Reading a nanobody interface on a plasmid stabilization protein

The surface this nanobody covers is mostly helical, with acidic side chains lying beside hydrophobic patches and a short strand and a loop completing the site. It belongs to a plasmid stabilization protein from Bacteroidota, of which the sequence here may be a single domain.

Target sequence: MGKKIIWSSNALEQLEDIHFYILFESKSIQVADKVVDKIFDSTEILKSKPEIYKLDPKKDNNDGSFRVYFVYDYMISYRITPENIQILRIRHTSRKPKNF

Starting nanobody: EVQLVESGGGLVQPGGSLRLSCAASGFTFSSYFMSWVRQAPGKGLEWIGRIKDDGSTSYNPSLKSLVTISRDNSKNTLYLQMNSLRAEDTATYYCARFGIPAGGGSSGERSSFFYWGQGTTVTVSS

Predicted complex (target, then binder):
């Protein structure tokens, strides 16, 4: 019954970047895994309750499908489509982006 | 079981080139992003780059002129080509698999977020 979660290539890159960042800072793969687990698992509720989180306030002409929420200090942006839930991006709310 | 085995390390002169390989088994190699990471003696880990399932690459800006990542999905093998090697490139080089397949697999497919090889050591010295 619930919708399928699809991760955009951009969001997967960002999740991997987050894992490496935390590993680098904490020197612990267990800490990095825990944070990324929390972010990944947070998407599960969207399968059954896709409209549980608020509309993305920065999306012009939002038809109600673009939404955002937070896990720790990470903002997760997603889009609801008839077939699936698309995870669009994950960004840290207080850090400058690191690109590799 | 997921296995990643790096090879191709060794002693190389400054200015030389080396190609590292990572043999993958135990998973659908073509469906995953793959990354190279290195660790110099006494230093922290350093990200080298990533290659996606579609072959597109991203590199650490400080290394991008020296390295090329490629993959051969028919041989389940990831490659790192390194050129113009310097003493500071002395490190153990690891390949890593991101634990979520491209497109985002179901939560039931996830057993770990990263799998790491044992590493292969590159020494750049005269």
């Amino acid at each position: 019954m619930g919708k399928k979660i699809i991760w955009s290539s951009n969001a997967l890159e960002q999740l991997e970047d987050i894992h490496f960042y935390i590993l680098f800072e904490s020197k612990s793969i267990q800490v990095a895994d825990k944070v990324v687990d929390k972010i990944f698992d947070s998407t599960e509720i969207l399968k059954s309750k896709p409209e549980i989180y608020k509309l993305d306030p920065k999306k012009d002409n939002n038809d109600g499908s673009f939404r955002v929420y937070f896990v720790y200090d990470y903002m997760i942006s997603y889009r609801i489509t008839p077939e699936n839930i698309q995870i669009l991006r994950i960004r840290h709310t207080s850090r400058k982006p690191k690109n590799f | 079981e997921v296995q990643l085995v790096e090879s191709g390390g060794g002693l190389v002169q400054p200015g030389g080139s080396l190609r590292l390989s990572c043999a993958a088994s135990g998973f659908t190699f073509s469906s995953y992003f793959m990354s190279w990471v290195r660790q110099a003696p006494g230093k922290g880990l350093e990200w080298i780059g990533r290659i996606k399932d579609d072959g597109s690459t991203s590199y650490n800006p400080s290394l991008k002129s020296l390295v090329t990542i490629s993959r051969d999905n028919s041989k389940n093998t990831l490659y790192l080509q390194m050129n113009s090697l310097r003493a500071e490139d002395t490190a153990t080089y690891y390949c890593a698999r991101f634990g979520i397949p491209a497109g985002g697999g179901s939560s039931g497919e996830r057993s770990s977020f990263f799998y790491w090889g044992q590493g292969t050591t590159v020494t750049v010295s005269s």

Residues are numbered sequentially along each chain, without an antibody numbering scheme. The binder meets the target through its three variable loops, CDR1, CDR2 and CDR3, and part of its framework. Each round makes a mutation in the best design so far. All structures and binding effects here come from computation, not from measurement.

Round 1. S107->W places a large aromatic side chain in CDR3, where the serine only grazes target K47. The variant is predicted to be about as good a binder as the starting design, which stays in place. The tryptophan rests against target F40, but a backbone hydrogen bond between binder G103 and target W7 disappears, so gain and loss may cancel.

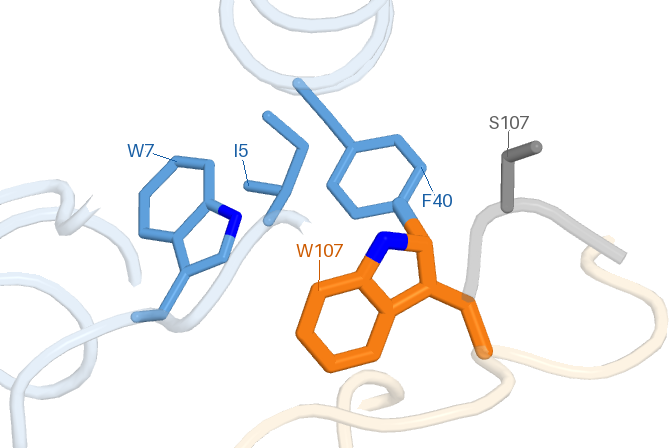
S107->W near target I5, W7 and F40, with the old binder laid onto the new pose, the old side chain gray, the new one orange and target residues blue. Only one of the repeated predictions is pictured each time, with dashes for its possible hydrogen bonds; a bond that most other predictions lack is treated as absent in the text.

Round 2. S112->G removes a CDR3 side chain that lightly brushes target D33. This form is expected to grip the target about as tightly, and it is not kept. The glycine makes no steady contact, binder S107 settles against target F40, and the backbone bond to target W7 is lost. The serine seems to contribute little in this design.

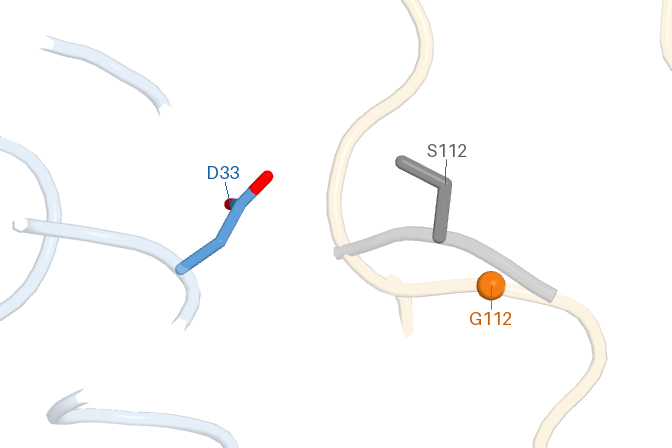
S112->G beside target D33.

Round 3. G103->D alters the CDR3 glycine whose backbone bonds to that of target W7. With it applied, predicted binding is roughly maintained, and the glycine stays. The aspartate only skims target I5, I6 and W7, while binder F113 gains contact with target D33. The bond to the strand therefore appears dispensable here.

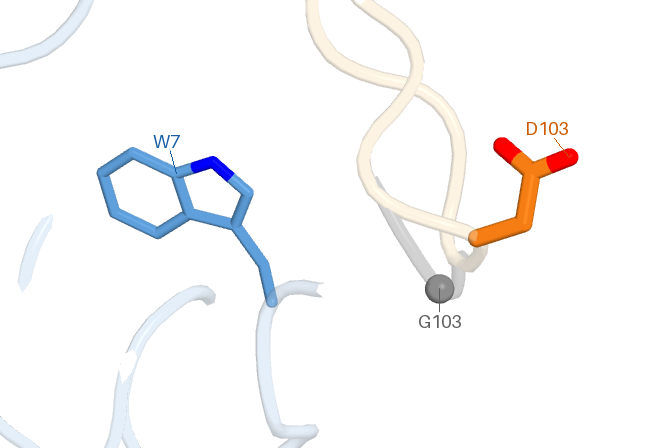
G103->D beside target W7.

Round 4. R110->K keeps the positive charge of a CDR3 residue that forms salt bridges with target D37 and D41 and leans on target F40. The modelled interaction is essentially unaffected, so arginine remains. Lysine retains the target D41 and F40 contacts, binder S107 also reaches that ring, and the backbone bond to target W7 goes. Either cation apparently suits this acidic patch.

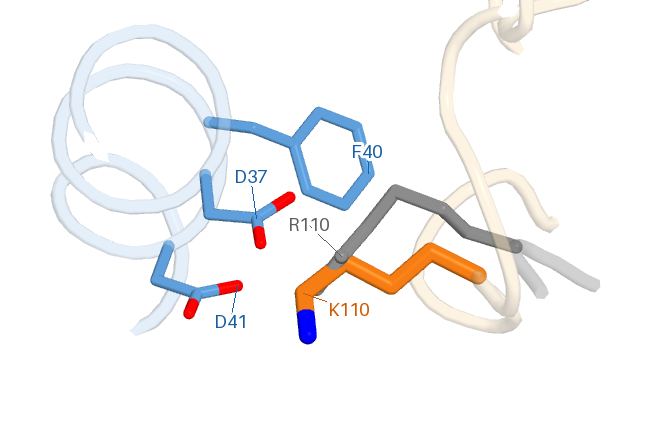
R110->K with target D37, F40 and D41.

Round 5. F98->L replaces a CDR3 ring that lies against target L15 and E16. Taken alone, the variant is predicted to bind less tightly than the best design so far. Leucine touches target L12 instead, and binder F113 trades target D37 for L15. The smaller side chain probably fills the space along the helix less well.

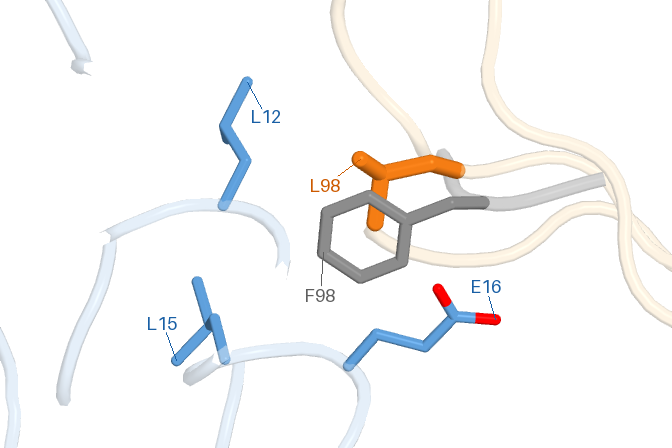
F98->L with target L12, L15 and E16.

Round 6. F98->Y adds a hydroxyl to the same ring, next to target L15 and E16. The variant is computed to be a worse binder than the best design so far. No reliable pose emerges, so its contacts cannot be read. One possibility is that the site has no room or partner for a buried hydroxyl.

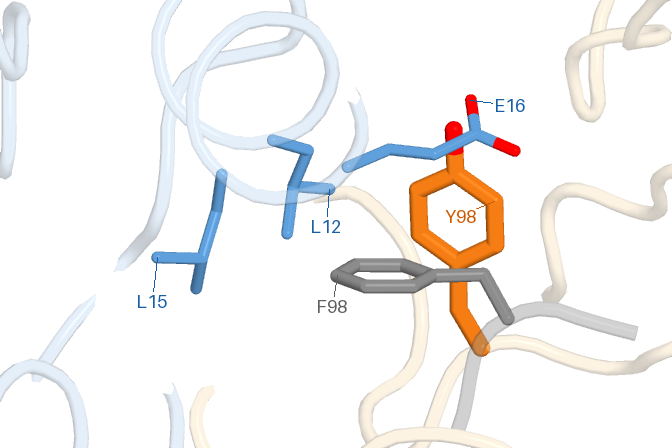
F98->Y with target L12, L15 and E16.

Round 7. R50->A truncates a CDR2 arginine that lies across target E13 and E16 and forms salt bridges with target E16 and D17. This form is predicted to grip far less tightly. Its placement on the target is uncertain, but a likely cause is that the acidic cluster loses a positive partner.

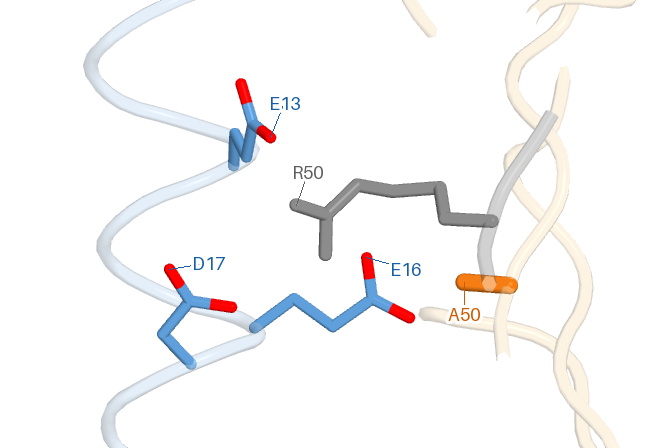
R50->A with target E13, E16 and D17.

Round 8. F33->G strips away the CDR1 ring that covers target L12 and E13. With it applied, binding is expected to be greatly reduced. The complex cannot be modelled with confidence. Glycine presumably leaves a hydrophobic gap and may also loosen the loop.

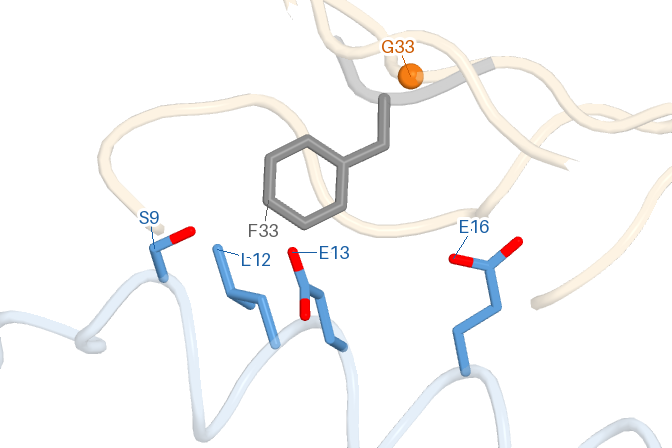
F33->G with target S9, L12, E13 and E16.

Round 9. S58->N puts an amide at a CDR2 position in faint contact with target E13. The predicted interaction benefits, and this variant becomes the best design so far. Asparagine still only grazes target E13, and the added contact lies elsewhere, between binder F113 and target D33. The contacts do not clearly explain the gain.

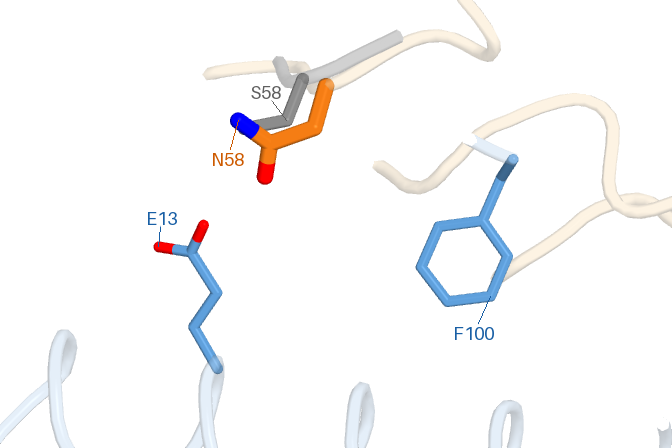
S58->N with target E13 and F100.

Round 10. F98->K, made in the design that now carries N58, puts a charge in place of the ring against target L15 and E16. The variant is predicted to bind far less tightly than the best design so far, and it yields no trustworthy pose. Together with leucine and tyrosine, lysine suggests that this position needs a large, wholly nonpolar side chain despite the nearby acid.

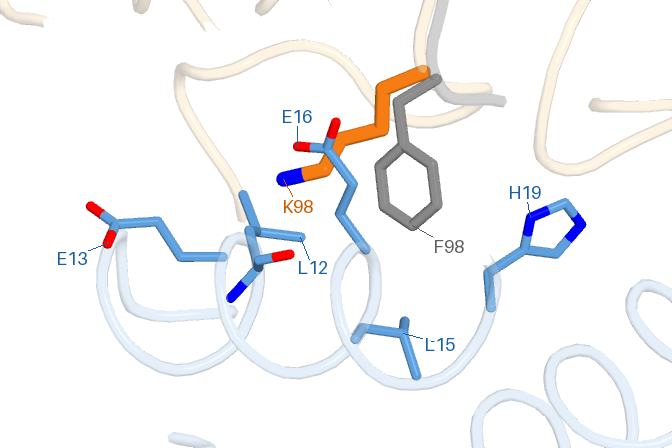
F98->K with target L12, E13, L15, E16 and H19.

Round 11. I100->M exchanges a branched CDR3 side chain, seated against target L12 and F40, for a longer, flexible one. The variant is modelled as a far worse binder. Methionine keeps those contacts and reaches target W7, but binder G103 loses its bond to that residue and binder F113 leaves target D33. The extra reach may displace the loop.

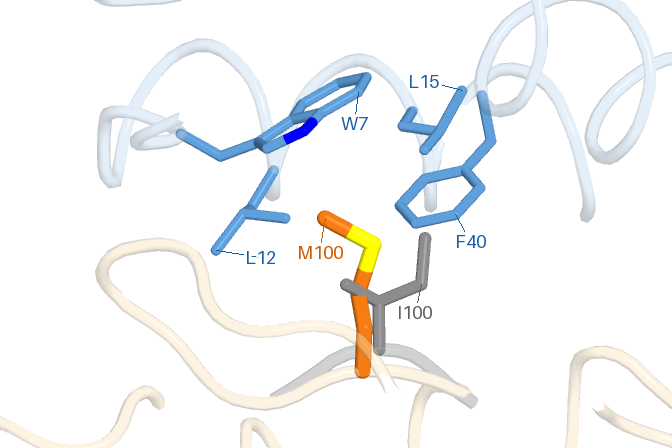
I100->M with target W7, L12, L15 and F40.

Round 12. F114->H puts a polar ring in CDR3, where phenylalanine rests on target H19 and F20. This form is predicted to grip far more tightly, and it is carried forward along with N58. Histidine preserves that packing, lies against target E16, and hydrogen bonds to target E16 and H19. Elsewhere, binder S35, V37 and F98 gain contacts while binder R50 and N60 give some up. The likely advantage is a flat ring that also satisfies its polar neighbours.

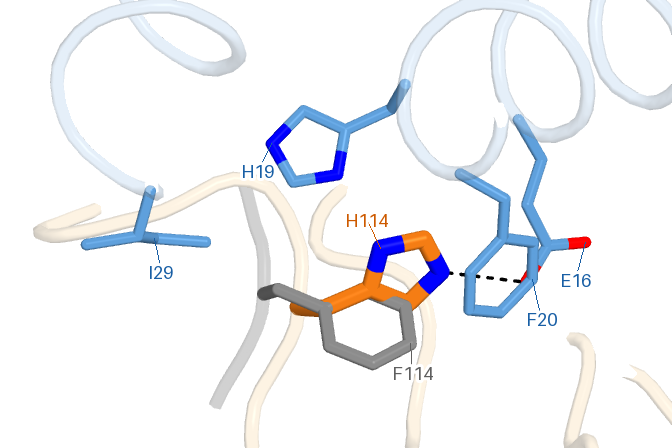
F114->H with target E16, H19, F20 and I29.

Round 13. R50->P replaces the CDR2 arginine, which now forms salt bridges with target E13, E16 and D17. With it applied, computed binding is sharply reduced. Proline scarcely reaches target E13 and E16, and new contacts from binder W47 and N58 do not compensate. As with alanine, the lost charge is the probable cause, perhaps compounded by backbone strain.

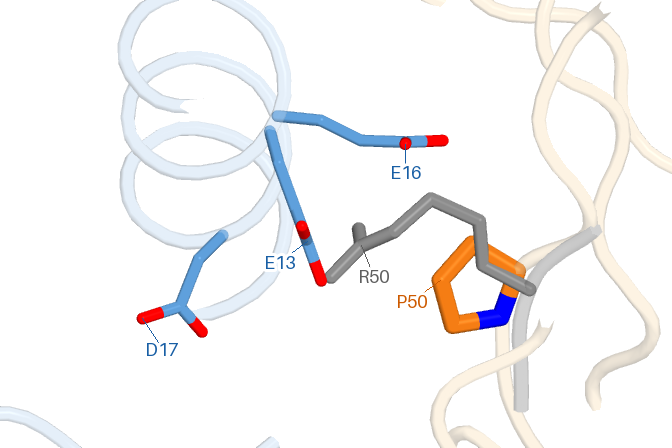
R50->P with target E13, E16 and D17.

Round 14. P101->F changes a CDR3 proline that hardly touches target L12. The predicted interaction suffers badly. Phenylalanine makes no more of that contact, the packing of binder R50 and R110 shifts, and the backbone bond to target W7 is lost. The proline may matter because it shapes the loop, a role that contacts alone would not reveal.

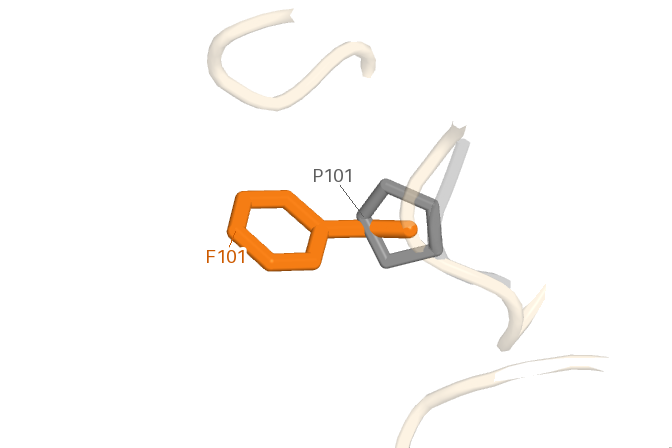
P101->F, with no target residue close enough to be drawn.

Round 15. S112->D puts an acid at the CDR3 serine, which in the current design hydrogen bonds to target D33. Taken alone, the variant is expected to bind less tightly. The new carboxylate sits close to that of target D33, binder F113 loses its backbone bond there and its contact with target F40, and binder W116 leaves target L23. Since glycine is tolerated in round 2, charge repulsion is the likelier cause than simple loss of the serine.

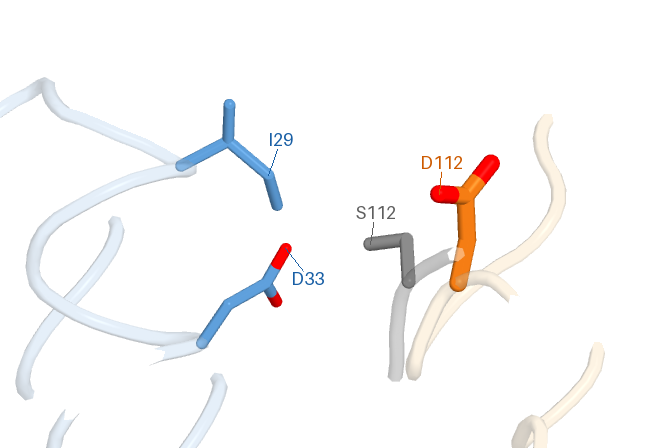
S112->D with target I29 and D33.

Round 16. A102->P constrains the CDR3 backbone where alanine just brushes target L12. The variant is predicted to be a far worse binder than the best design so far. Proline presses against target L12 and binder L45 reaches target L23, but binder F113 lets go of target D33 and binder H114 no longer packs against target E16. A local gain seems to disturb the rest of the loop.

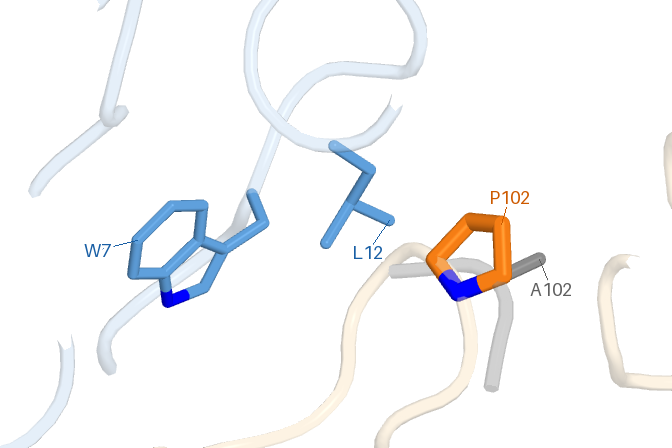
A102->P with target W7 and L12.

Round 17. K52->W replaces a CDR2 lysine that hydrogen bonds to target S9 and forms a salt bridge with target E13. This form is computed to grip less tightly. Tryptophan spreads over target S9, L12 and E13 and hydrogen bonds to the last, while neighbouring contacts rearrange and the backbone bond to target W7 goes. The added surface apparently cannot repay the lost charge pair.

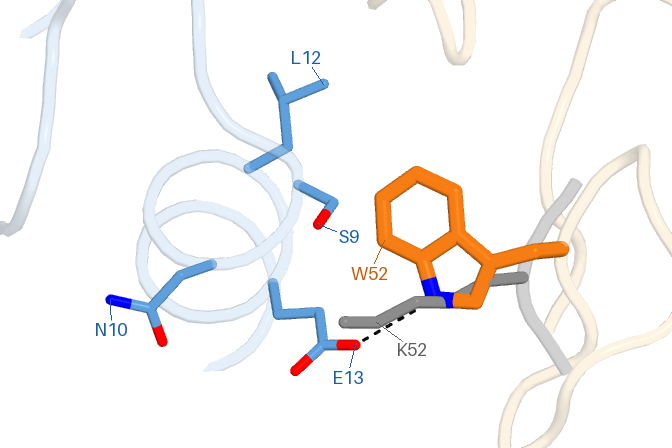
K52->W with target S9, N10, L12 and E13.

Round 18. F33->N substitutes a small amide for the CDR1 ring over target L12 and E13. With it applied, predicted binding falls steeply. Asparagine hydrogen bonds to target E16 but abandons the ring's partners, and binder V37, G103 and H114 lose contacts. Like glycine, it suggests that this position needs hydrophobic bulk.

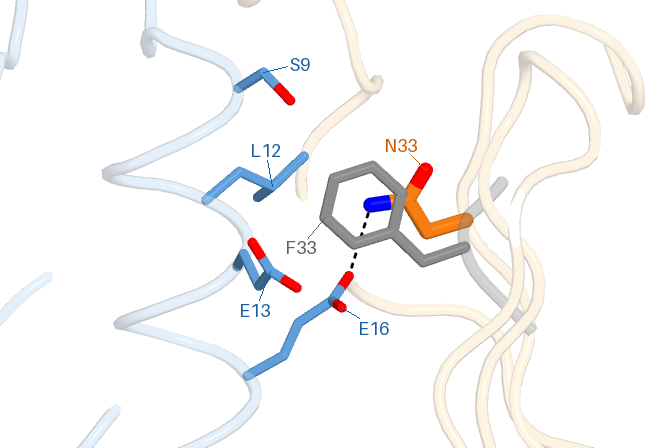
F33->N with target S9, L12, E13 and E16.

Round 19. A102->V enlarges the CDR3 alanine at the edge of target L12. The modelled interaction suffers. Valine still only grazes that leucine, binder R110 gains contact with target F40, and the backbone bond to target W7 is lost. Earlier variants shed that bond without penalty, so a better guess, fitting proline too, is that the loop prefers a small, less restrictive residue here.

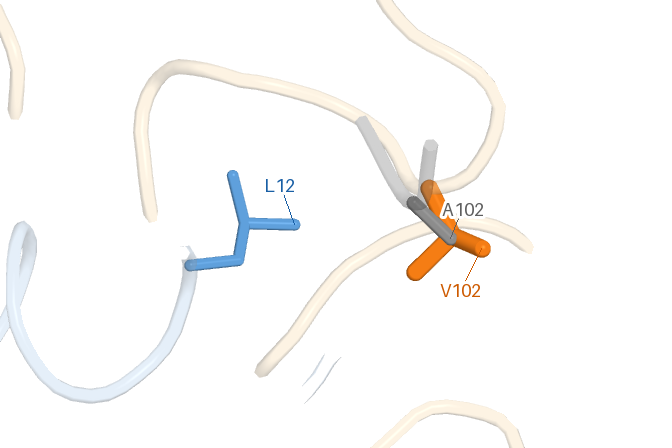
A102->V beside target L12.

The best design overall is the one from round 12, carrying S58->N/F114->H. It is predicted to bind far better than the starting nanobody, and its interface is modelled with confidence.

Final nanobody: EVQLVESGGGLVQPGGSLRLSCAASGFTFSSYFMSWVRQAPGKGLEWIGRIKDDGSTNYNPSLKSLVTISRDNSKNTLYLQMNSLRAEDTATYYCARFGIPAGGGSSGERSSFHYWGQGTTVTVSS

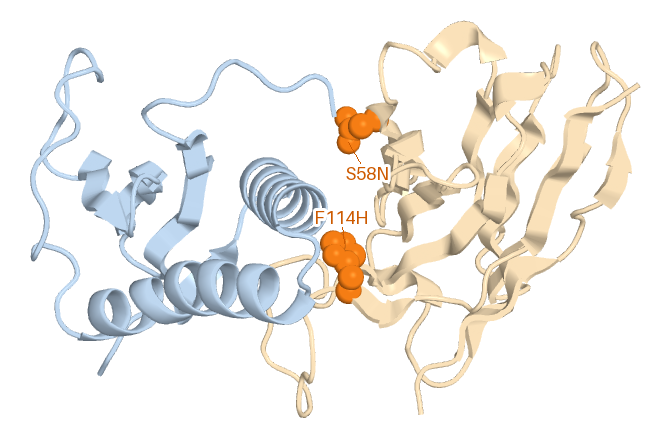
The whole final complex, with the target pale blue, the binder pale orange and the side chains changed by S58->N/F114->H as orange spheres.

The predictions favor a binder that answers both the charged and the nonpolar parts of the target's helices. The acidic cluster of target E13, E16 and D17 calls for positive side chains, supplied by binder R50 and K52. Beside it, target L12, L15 and F40 are best covered by phenylalanines at binder positions 33 and 98 and isoleucine at 100. Where target E16, H19 and F20 meet, the preferred residue at binder position 114 is histidine, a ring that can also hydrogen bond. Asparagine is favored at binder position 58, for unclear reasons, and either arginine or lysine serves at 110 in the starting design. Binder F113 and the framework residues V37, L45, W47 and W116 add hydrophobic contacts, although no round tests them.

The predictions argue against removing the CDR2 positive charges, shrinking or adding polarity to the rings at binder positions 33 and 98, and placing an acid next to target D33. They also favor leaving binder I100, P101 and A102 as they are, since an extra local contact seems to be worth less to this target than a CDR3 loop that keeps its shape.